Client: The target is an OmpA/MotB family protein from Ralstonia, and the binder is an 83-residue minibinder. Both sequences are numbered along the chain as shown.
Target: MEARAALRSMTVSGGFASGRADLMPMLARQLDRLATVLADTRGKVIVLGHTDDAPGPRDRMESNLALSTLRATAVARHLQERRIASDRLSIIGRGAKDPVGDNRTAAGRALNRRVEIVLENEPM
Starting binder: MTEKEWLKKEVEKVKKKVLAAVKKGKVPSFDLLKMIQEGFENIRAEVKKRGLSKVTEKELIDGFDEVFNAVQKALKEARKKKQ

This is the structural model for those sequences.
């Protein structure tokens, strides 16, 4: 509980079409702002990728894990291009394991197509 | 009041709230960014609830940038005072 209260996280959303990992312009702008903020921090930055429950262009298992990893990679690469040191960045693909929206609806699936940014060891 | 005037007022409310947090000090920049994000999530929810069809995605993005830039400017000024 206390250790998790010291962690800071932010979800960046609205940036991925179904089955795609490329950054839409709105997400790229959010990441530019985030990079400005992260430049003033020193802790590890963990990038967690997520999908909805739809399969990617291949079979379900391979597609969701691979797609979430590609999404996290695209985000991490963008932050690195904005001068966030690569040794701060870690990437984790979560596939469809952690839904936040109802996958039975288009709106819920859009919520699940997201990346989560966790900042560790941030001073109070 | 037009939908654009409504949006302008809502953006200003978010800006004032976050700038007040800057003025109090000791709020990390990451948390300030989260405050802006939460404020705009609330605006988007209200746009949907009220059916404000003339409020565009571009206007919401521009409003976010306005608040973000104001907050960055205020943080720079706060650092100058400590120097």

Consultant: Nobody has measured binding here: the structures and the effects of every change come from a structure prediction model.

Client: The first variant is P28D+S29L. Position 28 is in the loop before the binder's helix 2, and 29 is at the start of that helix. What happens?

Consultant: The pair is predicted to strengthen binding, and it becomes the current lead. P28 only grazes the target's R8, whereas D28 forms a salt bridge with it. S29 makes slight contact with the target's V37, and L29 packs against it. A negative charge facing an arginine and a larger greasy side chain facing a valine both plausibly help, though the two are not separated.

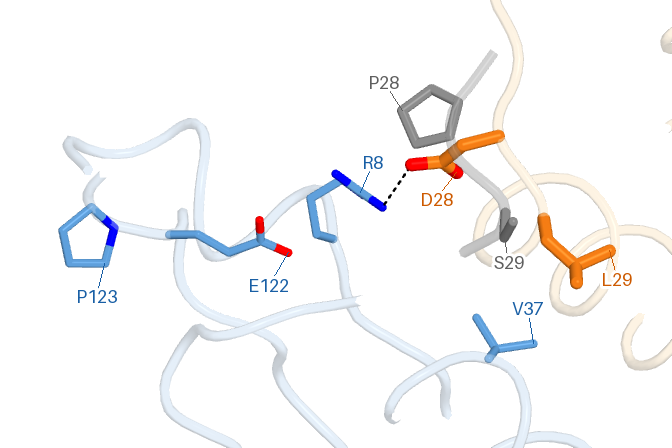
Close-up of P28D and S29L with the target's R8, V37, E122 and P123; old side chains are gray, new ones orange and target residues blue. The close-ups each come from a single predicted structure, whose polar contacts are dashed; only those that persist from model to model count as bonds in the text.

Client: Now F30M+L33P, both in helix 2. In the current lead, F30 touches the target's R8, S9, M10, L34, V37 and L119, while L33 covers M10, R33, L34 and V37.

Consultant: Predicted affinity falls sharply, so the current lead stays. The model no longer places the binder with confidence, which leaves no new contacts to read. Proline is a poor fit inside a helix, so L33P may be much of the problem, but F30M came with it and its share is unknown.

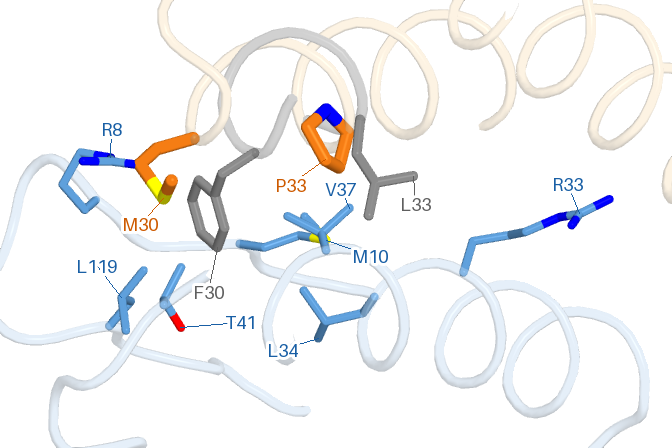
Close-up of F30M and L33P, laid onto the earlier design's pose, with the target's R8, M10, R33, L34, V37, T41 and L119.

Client: What about F30K+L60I? The first puts a charge at that same phenylalanine position; the second reshapes a helix 3 leucine that has only slight contact with the target's M26.

Consultant: This variant is predicted to weaken binding by a large margin, and the current lead is kept. Again the binder has no reliable placement. A likely reason is that lysine brings a positive charge to a spot where F30 sits among greasy residues and the target's R8. L60I can't be cleared on this evidence, although it starts from a minor contact.

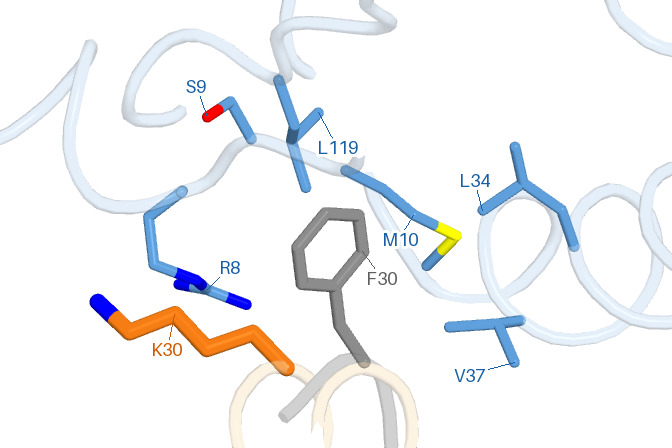
Close-up of F30K, laid onto the earlier design's pose, with the target's R8, S9, M10, L34, V37 and L119.

Client: Next is L29A+L33Y, which trims one helix 2 leucine and turns another into an aromatic.

Consultant: Computed binding goes down a great deal; the current lead stands. Y33 still packs on the target's M10, R33, L34 and V37, just as L33 does. A29 is left with faint contact to V37 and D40, where L29 packs firmly on V37. The lost bulk at 29 may therefore matter, but the pairing prevents a firm verdict.

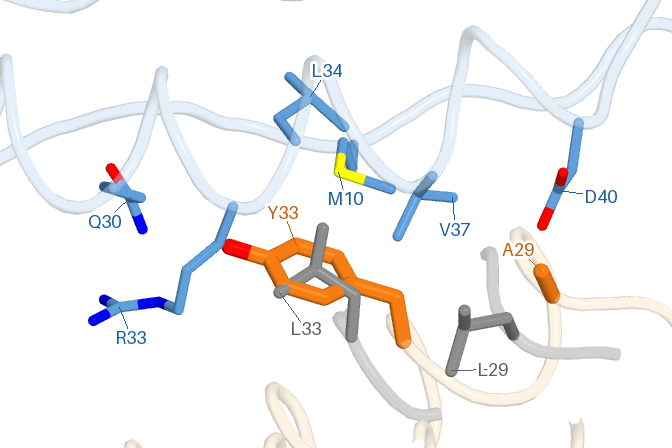
Close-up of L33Y and L29A with the target's M10, Q30, R33, L34, V37 and D40.

Client: And L29A+F40R? F40 is further along helix 2, against the target's M26.

Consultant: It is predicted to be strongly deleterious, so nothing carries forward. R40 leaves M26 and instead packs on and hydrogen-bonds to the target's Q30. A29 keeps some packing on V37 this time. Elsewhere, the binder's E41 loses its hydrogen bonds to the target's S13, which may contribute. Either change could be behind the drop.

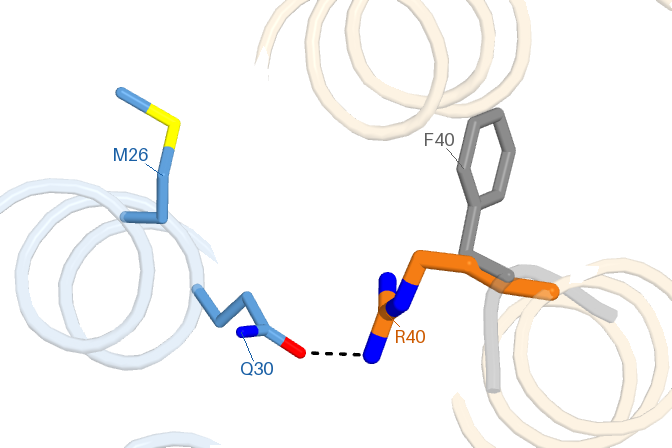
Close-up of F40R with the target's M26 and Q30.

Client: Let me try gentler swaps: L29I+I61V. I61 is in helix 3, packed on the target's P25, M26 and R29.

Consultant: Gentle or not, the variant is predicted to diminish binding greatly, and the current lead holds. I29 still packs on V37, and V61 still reaches P25, M26 and R29. The only losses are small ones elsewhere: K34 no longer packs on the target's S9, nor F68 on V37. These contacts don't account for so large a fall.

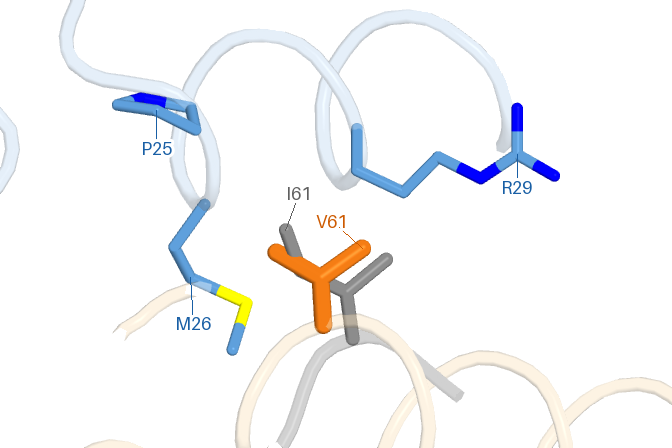
Close-up of I61V with the target's P25, M26 and R29.

Client: Moving along helix 3, consider D65Q+N69Y. D65 makes salt bridges with the target's R29 and R33, and N69 hydrogen-bonds to R33.

Consultant: Predicted affinity drops heavily, and the current lead remains. The model finds no dependable pose. Glutamine is polar but uncharged, so it cannot form D65's salt bridges with the two arginines; that is a reasonable suspect. The bulkier Y69 may also be at fault.

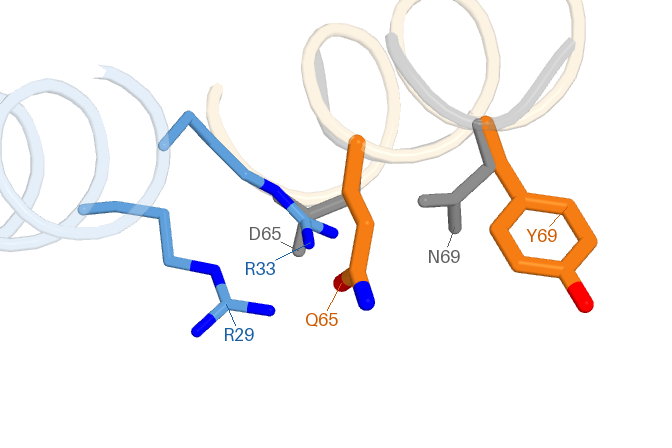
Close-up of D65Q and N69Y, laid onto the earlier design's pose, with the target's R29 and R33.

Client: Then the same two positions with acids: D65E+N69D.

Consultant: This one is predicted to be neutral, so the current lead is unchanged. E65 keeps the packing on the target's R29 and the salt bridges with R29 and R33. D69 has no lasting contact with the target, so N69's hydrogen bond to R33 is lost. Keeping the negative charge at 65 probably preserves most of what matters here.

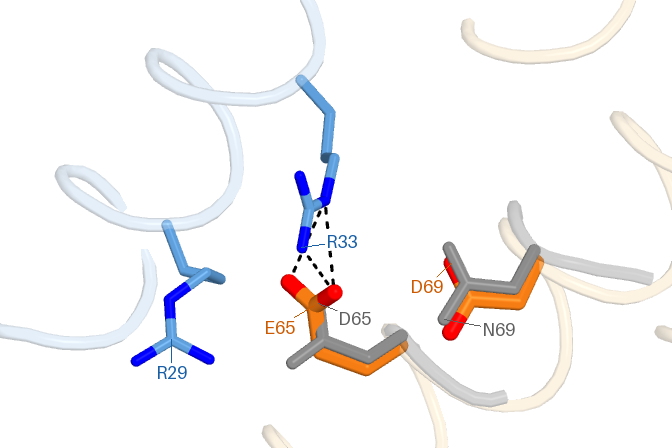
Close-up of D65E and N69D with the target's R29 and R33.

Client: K34M+E41L makes two charged helix 2 positions greasy. K34 hydrogen-bonds to the backbone of the target's S9, and E41 to both the side chain and backbone of S13.

Consultant: The variant is predicted to weaken binding severely, and it is dropped. M34 only brushes S9 and M10, and L41 only brushes S13. The binder's F30 also loses its packing on S9 and M10. Neither new side chain can replace the hydrogen bonds, which is a plausible cause, though the two losses can't be weighed separately.

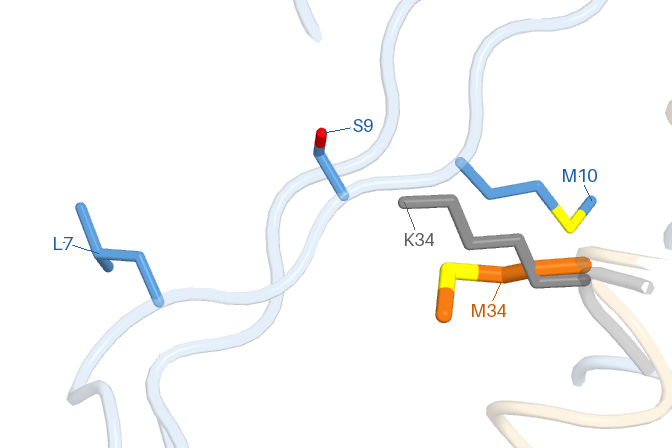
Close-up of K34M with the target's L7, S9 and M10.

Client: Now Q37V+A45M, also in helix 2. Q37 hydrogen-bonds to the backbone of the target's T11 and packs on V12; A45 has no steady contact.

Consultant: Computed binding goes up, and this variant becomes the current lead, with D28 and L29 still in place. V37 gives up the hydrogen bond and packs on the target's M10 and Q30. M45 reaches the target's L111. Added greasy contact may outweigh the lost hydrogen bond, but the gain belongs to the pair.

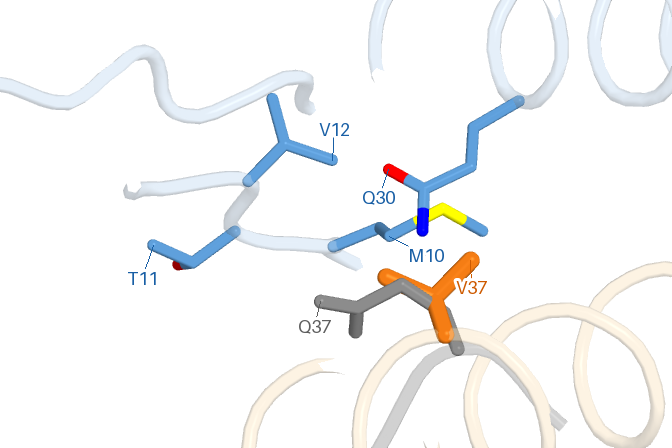
Close-up of Q37V with the target's M10, T11, V12 and Q30.

Client: On that new lead, what does D31L+K49E do? D31 is in helix 2 with a salt bridge to the target's R8; K49, near the end of the helix, has no steady contact.

Consultant: Predicted affinity barely moves, so the current lead stays. L31 gives up the salt bridge for a glancing contact with the target's L7, and E49 is as idle as K49. The binder's R44 also stops packing on M26. Perhaps D28, which also pairs with R8, covers for the missing charge.

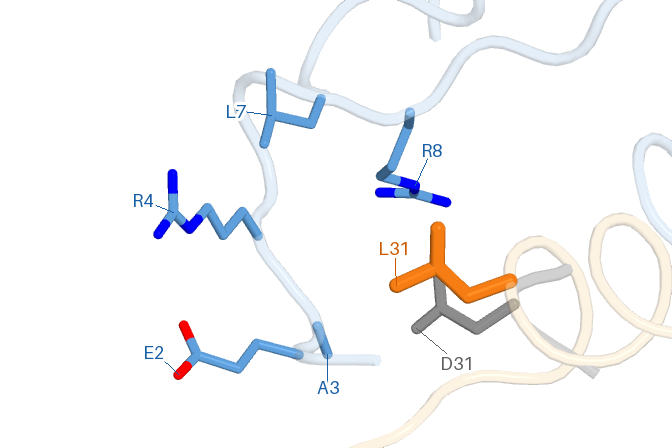
Close-up of D31L with the target's E2, A3, R4, L7 and R8.

Client: Would D31L+L33Y differ?

Consultant: It too is predicted to be neutral, and the current lead is retained. L31 now packs on the target's R8. Y33 keeps L33's contacts with M10, R33 and L34, and adds V37 and a hydrogen bond to the backbone of Q30. Against that, the binder's V37 loses Q30 and F64 loses R29. These gains and losses may roughly cancel.

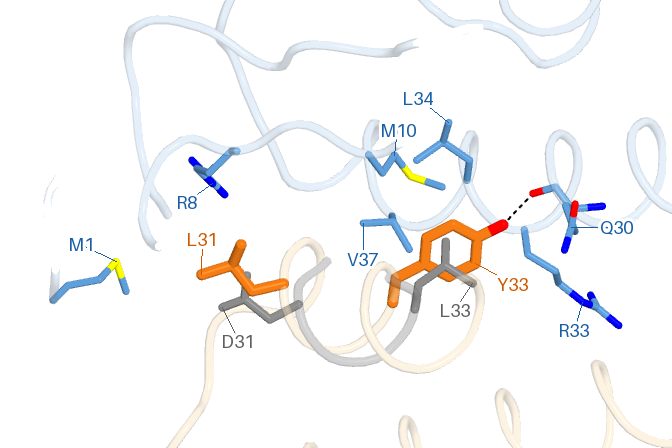
Close-up of L33Y and D31L with the target's M1, R8, M10, Q30, R33, L34 and V37.

Client: Two aromatic changes next: L29F+F40Y.

Consultant: The pair is predicted to diminish binding, so it isn't adopted. Yet F29 still packs on the target's V37, and Y40 packs on M26, where F40 has only light contact with M26 and Q30. The contacts look no poorer, so they don't explain the result.

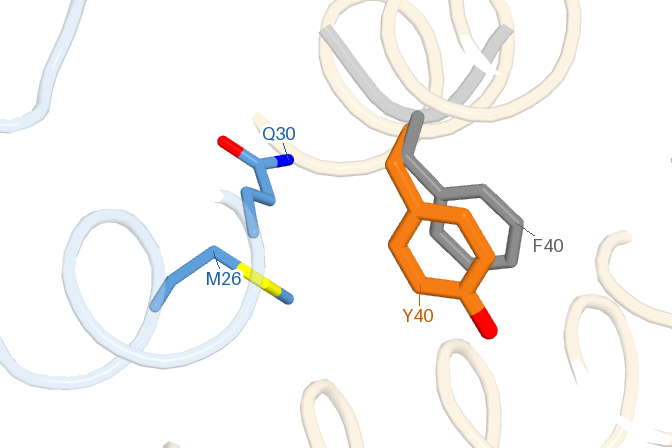
Close-up of F40Y with the target's M26 and Q30.

Client: E41H+D65W touches one acid in each helix. E41 meets the target's S13; D65 meets R29 and R33.

Consultant: Binding is predicted to suffer badly, and the current lead stands. No trustworthy pose emerges. Tryptophan has no negative charge to pair with the two arginines, which probably hurts, but E41H changes at the same time.

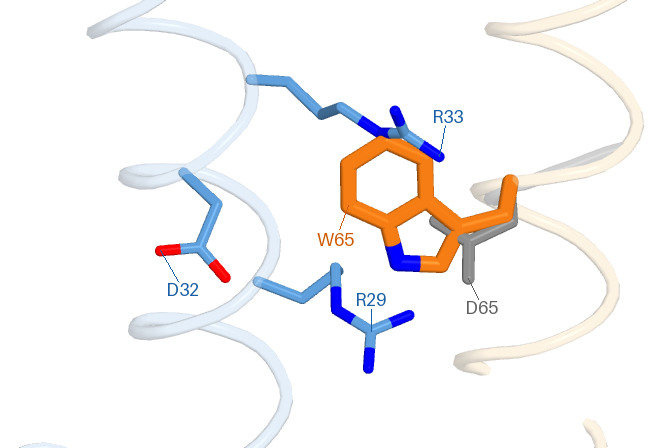
Close-up of D65W, laid onto the earlier design's pose, with the target's R29, D32 and R33.

Client: How about F30L+R44Y? R44 is in helix 2 and packs on the target's M26.

Consultant: Predicted affinity falls, and the variant is set aside. L30 holds on to the target's R8, V37 and L119 but loses S9, M10 and L34. Y44 has no steady contact, and the binder's E57 loses its hydrogen bond to the backbone of M26. Leucine is smaller than phenylalanine, which fits the lost contacts at 30, though R44Y may share the blame.

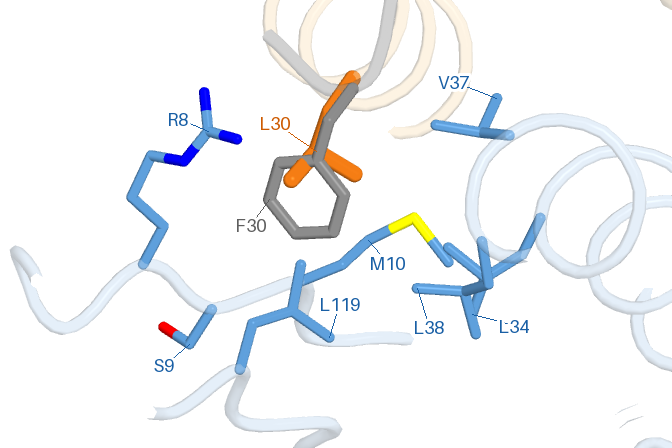
Close-up of F30L with the target's R8, S9, M10, L34, V37, L38 and L119.

Client: And D31E+E41Q?

Consultant: The effect is predicted to be neutral, leaving the current lead in place. E31 keeps the salt bridge with the target's R8. Q41 still packs on S13 but loses the hydrogen bond, while the binder's R44 gains one to the backbone of G14. That new bond may offset the old one.

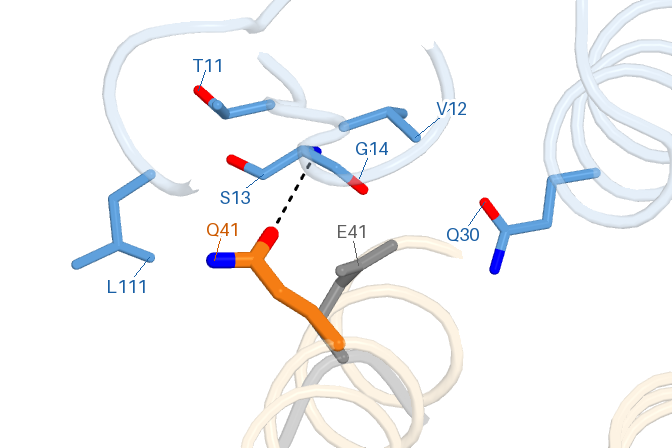
Close-up of E41Q with the target's T11, V12, S13, G14, Q30 and L111.

Client: So which design is best overall?

Consultant: The one carrying P28D, S29L, Q37V and A45M, with predicted affinity far above the starting binder's.
Best design: MTEKEWLKKEVEKVKKKVLAAVKKGKVDLFDLLKMIVEGFENIRMEVKKRGLSKVTEKELIDGFDEVFNAVQKALKEARKKKQ

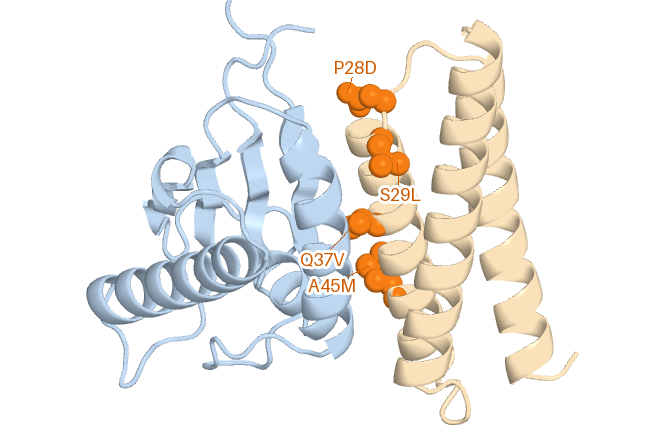
The whole final complex, with the target pale blue, the binder pale orange and the side chains that differ from the start as orange spheres.

Client: What does this target want from a binder?

Consultant: The predictions favor a greasy helix 2 face against the target's M10, L34, V37 and L119, with charges placed to meet its arginines. At 30, keep phenylalanine: leucine, methionine and lysine all came with losses. At 29, leucine is the safest choice, since alanine, isoleucine and phenylalanine all appeared in weaker variants, though always beside another change. Position 33 seems to accept leucine or tyrosine; avoid proline.

For charge, put an acid at 65 to face R29 and R33. Aspartate and glutamate both serve, while glutamine and tryptophan came with heavy losses. An acid at 28 suits R8, and with it in place, 31 tolerates aspartate, glutamate or leucine. At 34 and 41, polar side chains that can reach S9 and S13 look wiser than greasy ones, though those two were made greasy only together; glutamine is tolerated at 41. Valine at 37 and methionine at 45 are favored as a pair.

In helix 3, I61 packs on P25, M26 and R29, and its one replacement, valine, was tried only alongside L29I, so its own importance remains open.